Q: What surface of the target does the binder cover?

A: The target is a nuclear transport factor 2 family protein from Nocardia, possibly just one domain. The 76-residue minibinder covers a helix and neighbouring strands and loops, where hydrophobic side chains lie among polar and charged ones. All structures and binding outcomes here are computed, and none has been measured.

Q: Here is the target sequence: MEVKTTVYELSQYTGIRRAAMVSGVSLRTMCSVAEQRERAEMDSELDEKATRFLRNLEILDFDSMRAMCTDTAVVWHNDGTGDQPIAEKLSRLESLSGQVLSLEYEIVRQFCRPPEVLQQNILRLRLEGGTASEIHSATYFRFDGSLIDRMEEYTYTVPSTGRRSGADSGPGESRP

And the starting binder: MMSAKDVLKEILRIMLKEGGEVVANPEFRELAAKRIKEVEDEEEAKELAEKLLAIFFHMANFGTQKVKEVLKELEQ

Folding the sequences together gives this model.
């Protein structure tokens, strides 16, 4: 066995060490860079997963949404009712999905600090009968590894002034 | 025959008492549909059905605040 081949095989196993020695960069410095890259990749991964959860709701893909959550995942709403299983929320949404004409999220901004993501969003919803509504919320996600383990929904009603159609009185603040 | 307002109040009170899971309950949905059919004015019944659907979705996705707000307005 050639000595060069053996060193090469070990460097394949621990490839960072070899590159660091050639460039004059210490192993400790290379380990710090790898840790920073892993954090940046996790930030991007969790940002993408939070966005994808909402995109799956836009297409009413509840199976994909369930697969993005842990078995014990819960959601909390700013309505004083405490935690509930996300699976139950998704089942309720699925039961109403046949009456959805369009469901679109605008993501206004999103911040990630693993394992947490905070997203400000606007849901634009159109239901059978022509009811249209716009719901503003902040949505909090906490991940356990790559899966959603907790969500918190902080919604507020935007006053609906000037609306003329009876069908356009969505769940917002508008009055009939 | 009942008014759309009375039916709406009845349904919203059930939703607050039973909680969010009620909107997925087939028996509750059948009750709501039956009550809507009991509204004398056909156009009011249609408007009620559309409004309830929006409230059901809001409750499923965002919790009970809309139900509480509408019921408070109706009881004033």
């Amino acid at each position: 066995m050639e000595v060069k081949t053996t060193v090469y095989e070990l460097s394949q196993y621990t490839g960072i060490r070899r590159a660091a020695m050639v460039s004059g960069v210490s192993l400790r410095t290379m380990c710090s860079v790898a840790e920073q890259r892993e954090r940046a990749e996790m930030d991007s991964e969790l940002d993408e997963k939070a966005t994808r959860f909402l995109r799956n709701l836009e297409i009413l893909d509840f199976d994909s949404m369930r697969a993005m959550c842990t078995d014990t995942a819960v959601v909390w709403h700013n309505d004083g009712t405490g935690d509930q299983p996300i699976a139950e929320k998704l089942s309720r949404l699925e039961s109403l999905s046949g009456q959805v004409l369009s469901l679109e999220y605008e993501i206004v901004r999103q911040f990630c600090r693993p394992p947490e993501v905070l997203q400000q969003n606007i849901l634009r919803l159109r239901l059978e009968g022509g009811t249209a509504s716009e719901i503003h919320s902040a949505t909090y996600f906490r991940f356990d590894g790559s899966l959603i383990d907790r969500m918190e929904e902080y919604t507020y009603t935007v006053p609906s002034t000037g609306r003329r159609s009876g069908a356009d009185s969505g769940p917002g603040e508008s009055r009939p | 025959m009942m008014s759309a307002k009375d039916v709406l109040k009845e349904i919203l009170r059930i939703m607050l008492k039973e909680g969010g899971e009620v909107v997925a309950n087939p028996e509750f949905r059948e009750l709501a549909a039956k009550r809507i059919k009991e509204v004398e004015d056909e156009e009011e019944a249609k408007e009620l059905a559309e409004k309830l659907l929006a409230i059901f979705f809001h409750m499923a996705n965002f919790g009970t605040q809309k139900v509480k707000e509408v019921l408070k307005e109706l009881e004033q």

Binder T64 packs against target D79 and hydrogen-bonds to it, partly through the backbone. Is predicted binding tighter or looser after T64I?

A: Much looser. Only the backbone hydrogen bond survives. Isoleucine lacks threonine's hydroxyl, which probably makes it a poor partner for aspartate.

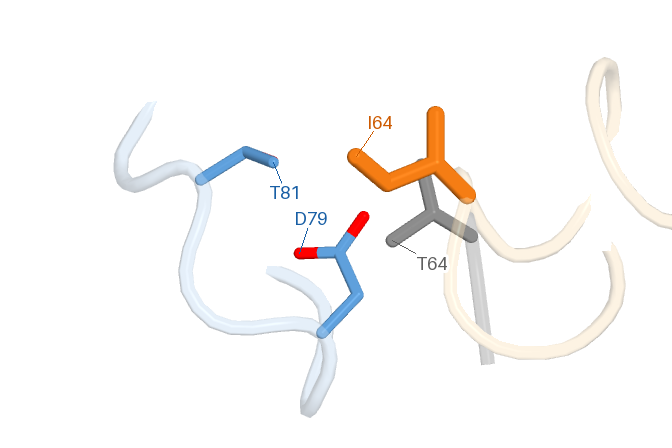
Binder mutation T64I beside target D79 and T81, with the old side chain gray, the new one orange and target residues blue. Each close-up shows one of several predicted models, with close polar atoms joined by dashes; the discussion ignores those that don't recur across predictions.

Q: Binder G20, in helix 2, only grazes target R92. How does G20P affect the computed favourability of binding?

A: It goes up, and this mutant becomes the best design so far. Proline packs against R92, which also gains a salt bridge from binder E21 and a backbone hydrogen bond from binder A60, although E21 now sits near the target's like-charged E88. The ring may both supply packing surface and stiffen the local backbone.

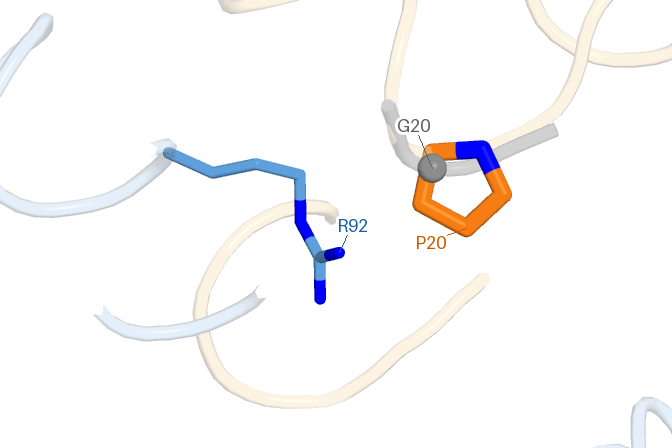
Binder mutation G20P beside target R92.

Q: Binder K5, in helix 1, has no lasting contact with the target. With K5R, would the modelled binder hold on more firmly?

A: No, about as firmly as before, so lysine stays. Arginine finds no stable partner either, and exchanging positive side chains outside the interface presumably changes little.

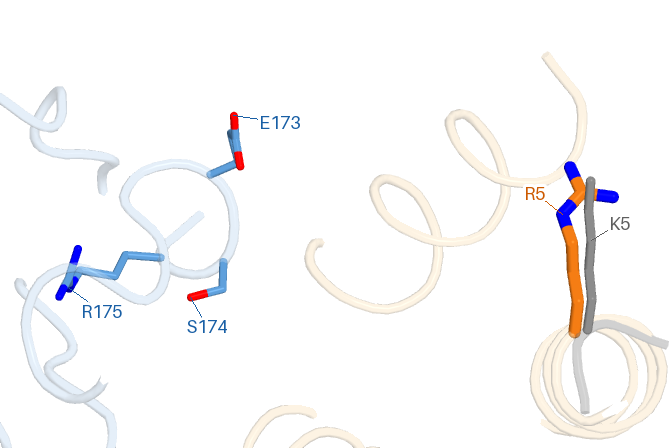
Binder mutation K5R with target E173, S174 and R175.

Q: Binder E50, in helix 4, rests against target G129. True or false: E50W is predicted to outperform the best design so far.

A: False, it falls far short. The mutant has no reliably predicted binding position, so its contacts are unknown. Tryptophan may be too bulky beside this target loop.

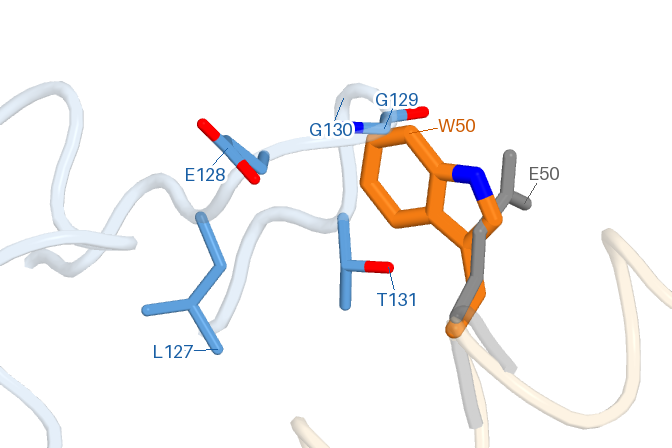
Binder mutation E50W, overlaid on the earlier design's pose, with target residues L127 through T131.

Q: Binder E21 packs against target E88 and R92, forming a salt bridge with the arginine while lying near the glutamate's negative charge. Would E21N strengthen the predicted grip?

A: Yes, and it joins G20P in the best design so far. Asparagine hydrogen-bonds to both E88 and R92. Its neutral amide can donate and accept hydrogen bonds, and removing the repulsion plausibly outweighs losing the salt bridge.

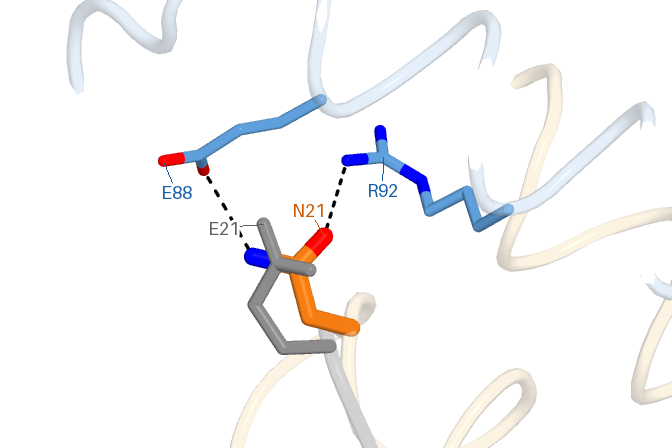
Binder mutation E21N beside target E88 and R92.

Q: Binder F56 packs against target L96. Does F56M gain or lose predicted affinity?

A: Neither, so phenylalanine stays. Methionine only brushes L96, and binder L53 loses contact with target E128, but binder F57 now reaches L96. That neighbour may make up the difference.

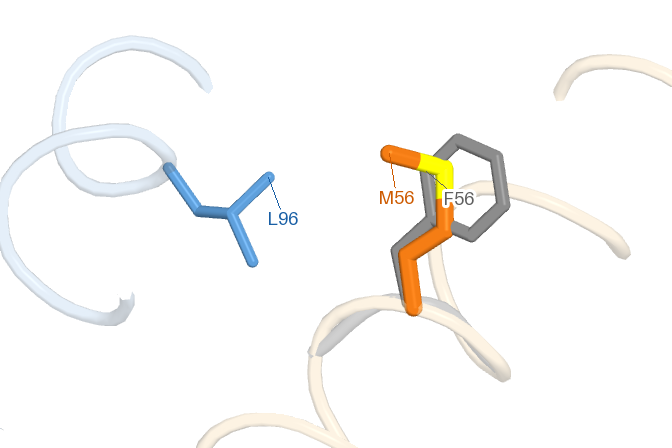
Binder mutation F56M beside target L96.

Q: Binder A54 touches target P171. Is modelled binding tighter or looser after A54L?

A: Neither, really, and alanine is kept. Leucine packs against target L127, T131 and S133 instead, while binder F57 reaches target L123 and binder H58 reaches target I135. The contacts don't explain why this added packing brings no gain.

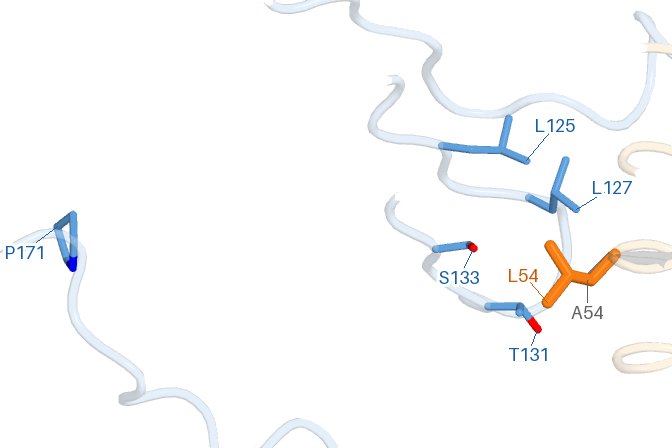
Binder mutation A54L with target L125, L127, T131, S133 and P171.

Q: With P20 and N21 in place, binder T64 still packs against and hydrogen-bonds to target D79. What does T64I do to the computed favourability of binding in this setting?

A: It drops sharply, and no dependable bound arrangement emerges. The mutations in helix 2 apparently cannot compensate for losing the hydroxyl beside D79.

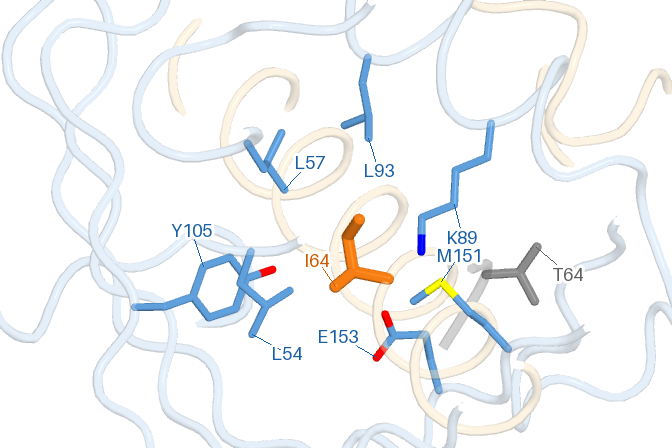
Binder mutation T64I, overlaid on the earlier design's pose, with target residues including K89, L93, Y105 and E153.

Q: Binder N61 makes backbone hydrogen bonds with target H77 and K89, packs against L93 and hydrogen-bonds to Y105. Would N61E be expected to hold the target more firmly?

A: No, less firmly. Glutamate keeps those contacts and adds a salt bridge to K89, while binder F57 gains target L96. But the new charge lies near target E153. Repulsion, perhaps with the cost of shedding water among hydrophobic neighbours, seems to outweigh the gains.

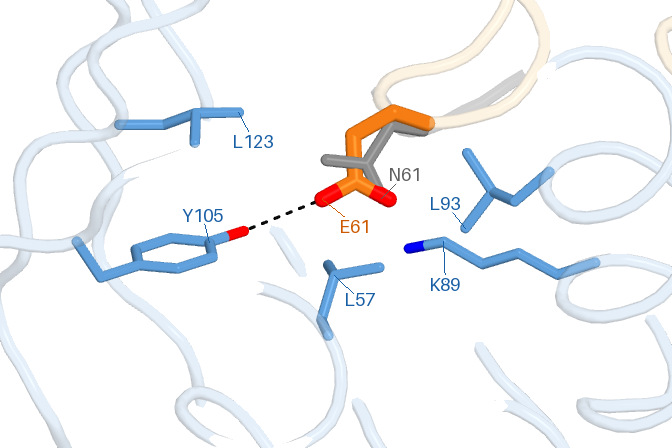
Binder mutation N61E with target L57, K89, L93, Y105 and L123.

Q: Binder F62 packs against L123, I135 and T155 on the target's strands. True or false: F62L would beat the best design so far in predicted binding.

A: False, it underperforms. Leucine keeps I135 and T155 but loses L123. Though hydrophobic, it is probably too small to span the patch.

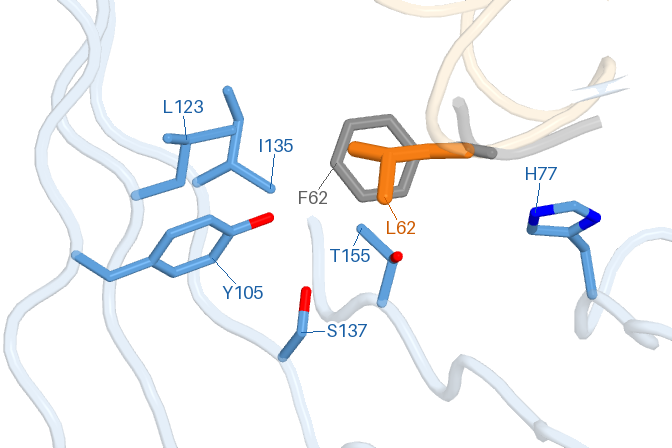
Binder mutation F62L with target residues including L123, I135 and T155.

Q: Starting again from F62 and those three contacts, would F62P strengthen the modelled grip?

A: No, it weakens it greatly, leaving the binder's placement uncertain. Proline offers much less packing surface and lacks a backbone NH, so it may also distort this end of helix 4.

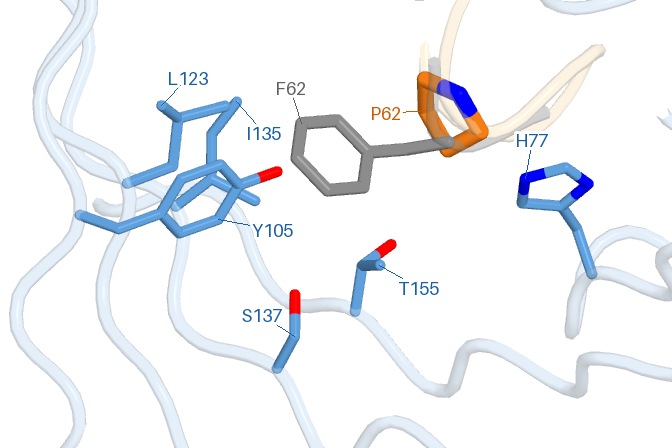
Binder mutation F62P with target residues including L123, I135 and T155.

Q: Does F62E, replacing the same ring on the same patch, gain or lose predicted affinity?

A: It loses a great deal, with no trustworthy bound pose. A carboxylate likely suits this mostly hydrophobic patch poorly. All three replacements are consistent with a need for a large nonpolar side chain.

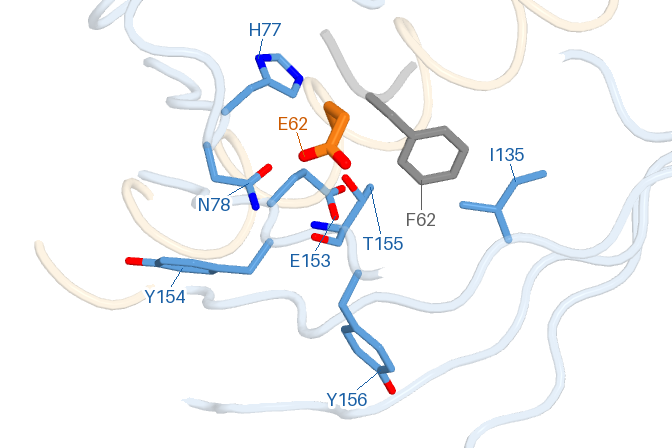
Binder mutation F62E, overlaid on the earlier design's pose, with target residues including H77, I135, E153 and T155.

Q: Binder K68, in helix 5, hydrogen-bonds to the backbone of target D79. Is predicted binding tighter or looser after K68F?

A: Looser. Phenylalanine makes no consistent target contact, and binder T64 and Q65 stop packing against D79. Binder F57 gains target L96 and binder H58 hydrogen-bonds to target T157, apparently without compensating. Lysine may help hold helix 5 against the D79 loop.

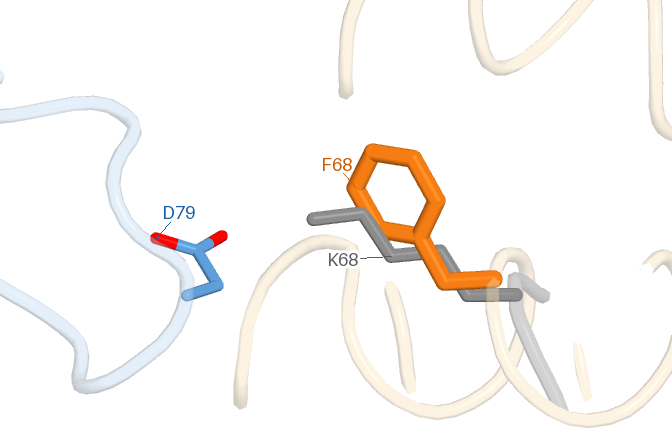
Binder mutation K68F beside target D79.

Q: Binder N21 hydrogen-bonds to target E88 and R92. How does N21Q affect the computed favourability of binding?

A: It is essentially unaffected, so asparagine stays. Glutamine packs against both residues and hydrogen-bonds to target S91, R92 and the backbone of E88. Either neutral amide seems to suit this spot, and the longer one's greater flexibility may offset its extra contacts.

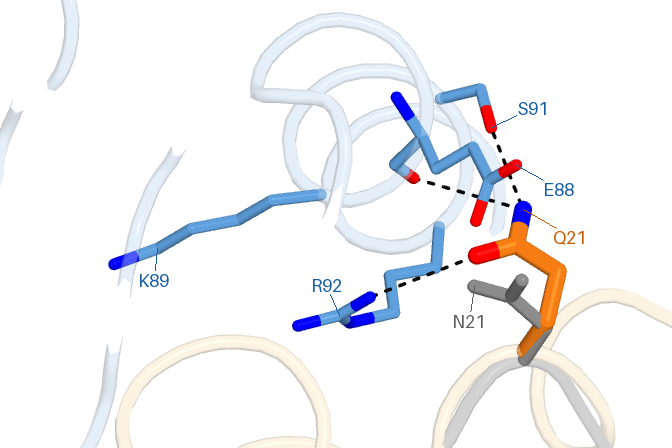
Binder mutation N21Q with target E88, K89, S91 and R92.

Q: Binder P20 packs against target R92. With P20G, would the modelled binder hold on more firmly?

A: No, far less firmly. Glycine hardly reaches R92. This suggests that proline's packing or rigidity still matters with asparagine next door.

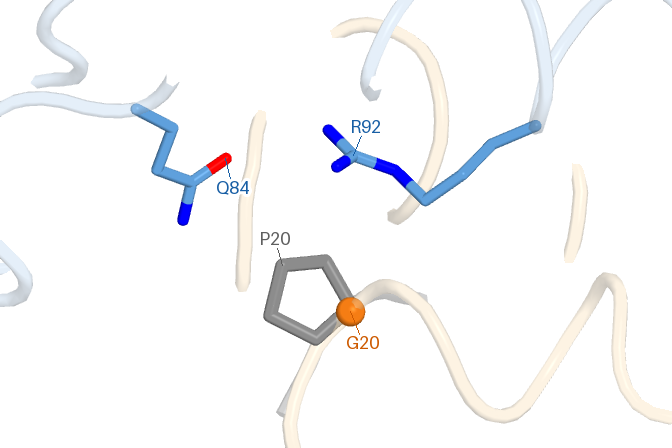
Binder mutation P20G with target Q84 and R92.

Q: Which design is best overall?

A: The one carrying G20P and E21N. It has a confidently modelled interface and is predicted to bind far better than the start. Its sequence is: MMSAKDVLKEILRIMLKEGPNVVANPEFRELAAKRIKEVEDEEEAKELAEKLLAIFFHMANFGTQKVKEVLKELEQ

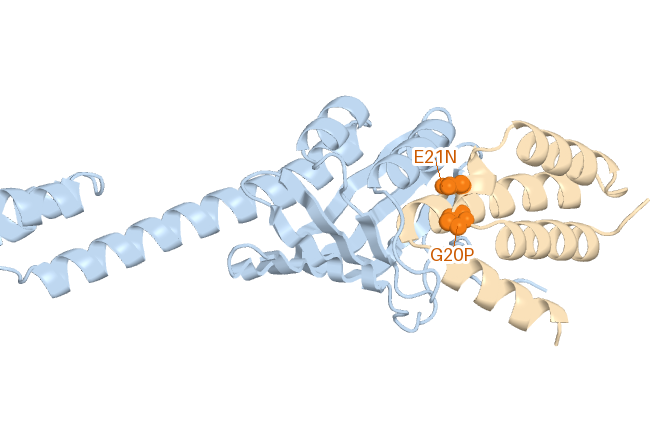
The whole final complex, with the target pale blue, the binder pale orange and the side chains that differ from the start as orange spheres.

Q: What does this target want from a binder?

A: The predictions favor proline at binder position 20 against target R92, and a neutral amide at 21 between target E88 and R92. They favor a large hydrophobic ring at binder 62, asparagine over glutamate at 61, and polar side chains facing the target's D79 loop, namely threonine at 64 and lysine at 68. Binder F57 packs against target L93, V100, L103, L125 and L127, though no mutant tests its importance. Binder positions 5, 54 and 56 tolerate the replacements tried, without benefit.

The predictions argue against glycine at binder 20, tryptophan at 50, and leucine, proline or glutamate at 62. They also disfavor hydrophobic replacements for the hydrogen bond donors facing target D79, and negative charge beside target E88 or E153, even when it brings a salt bridge.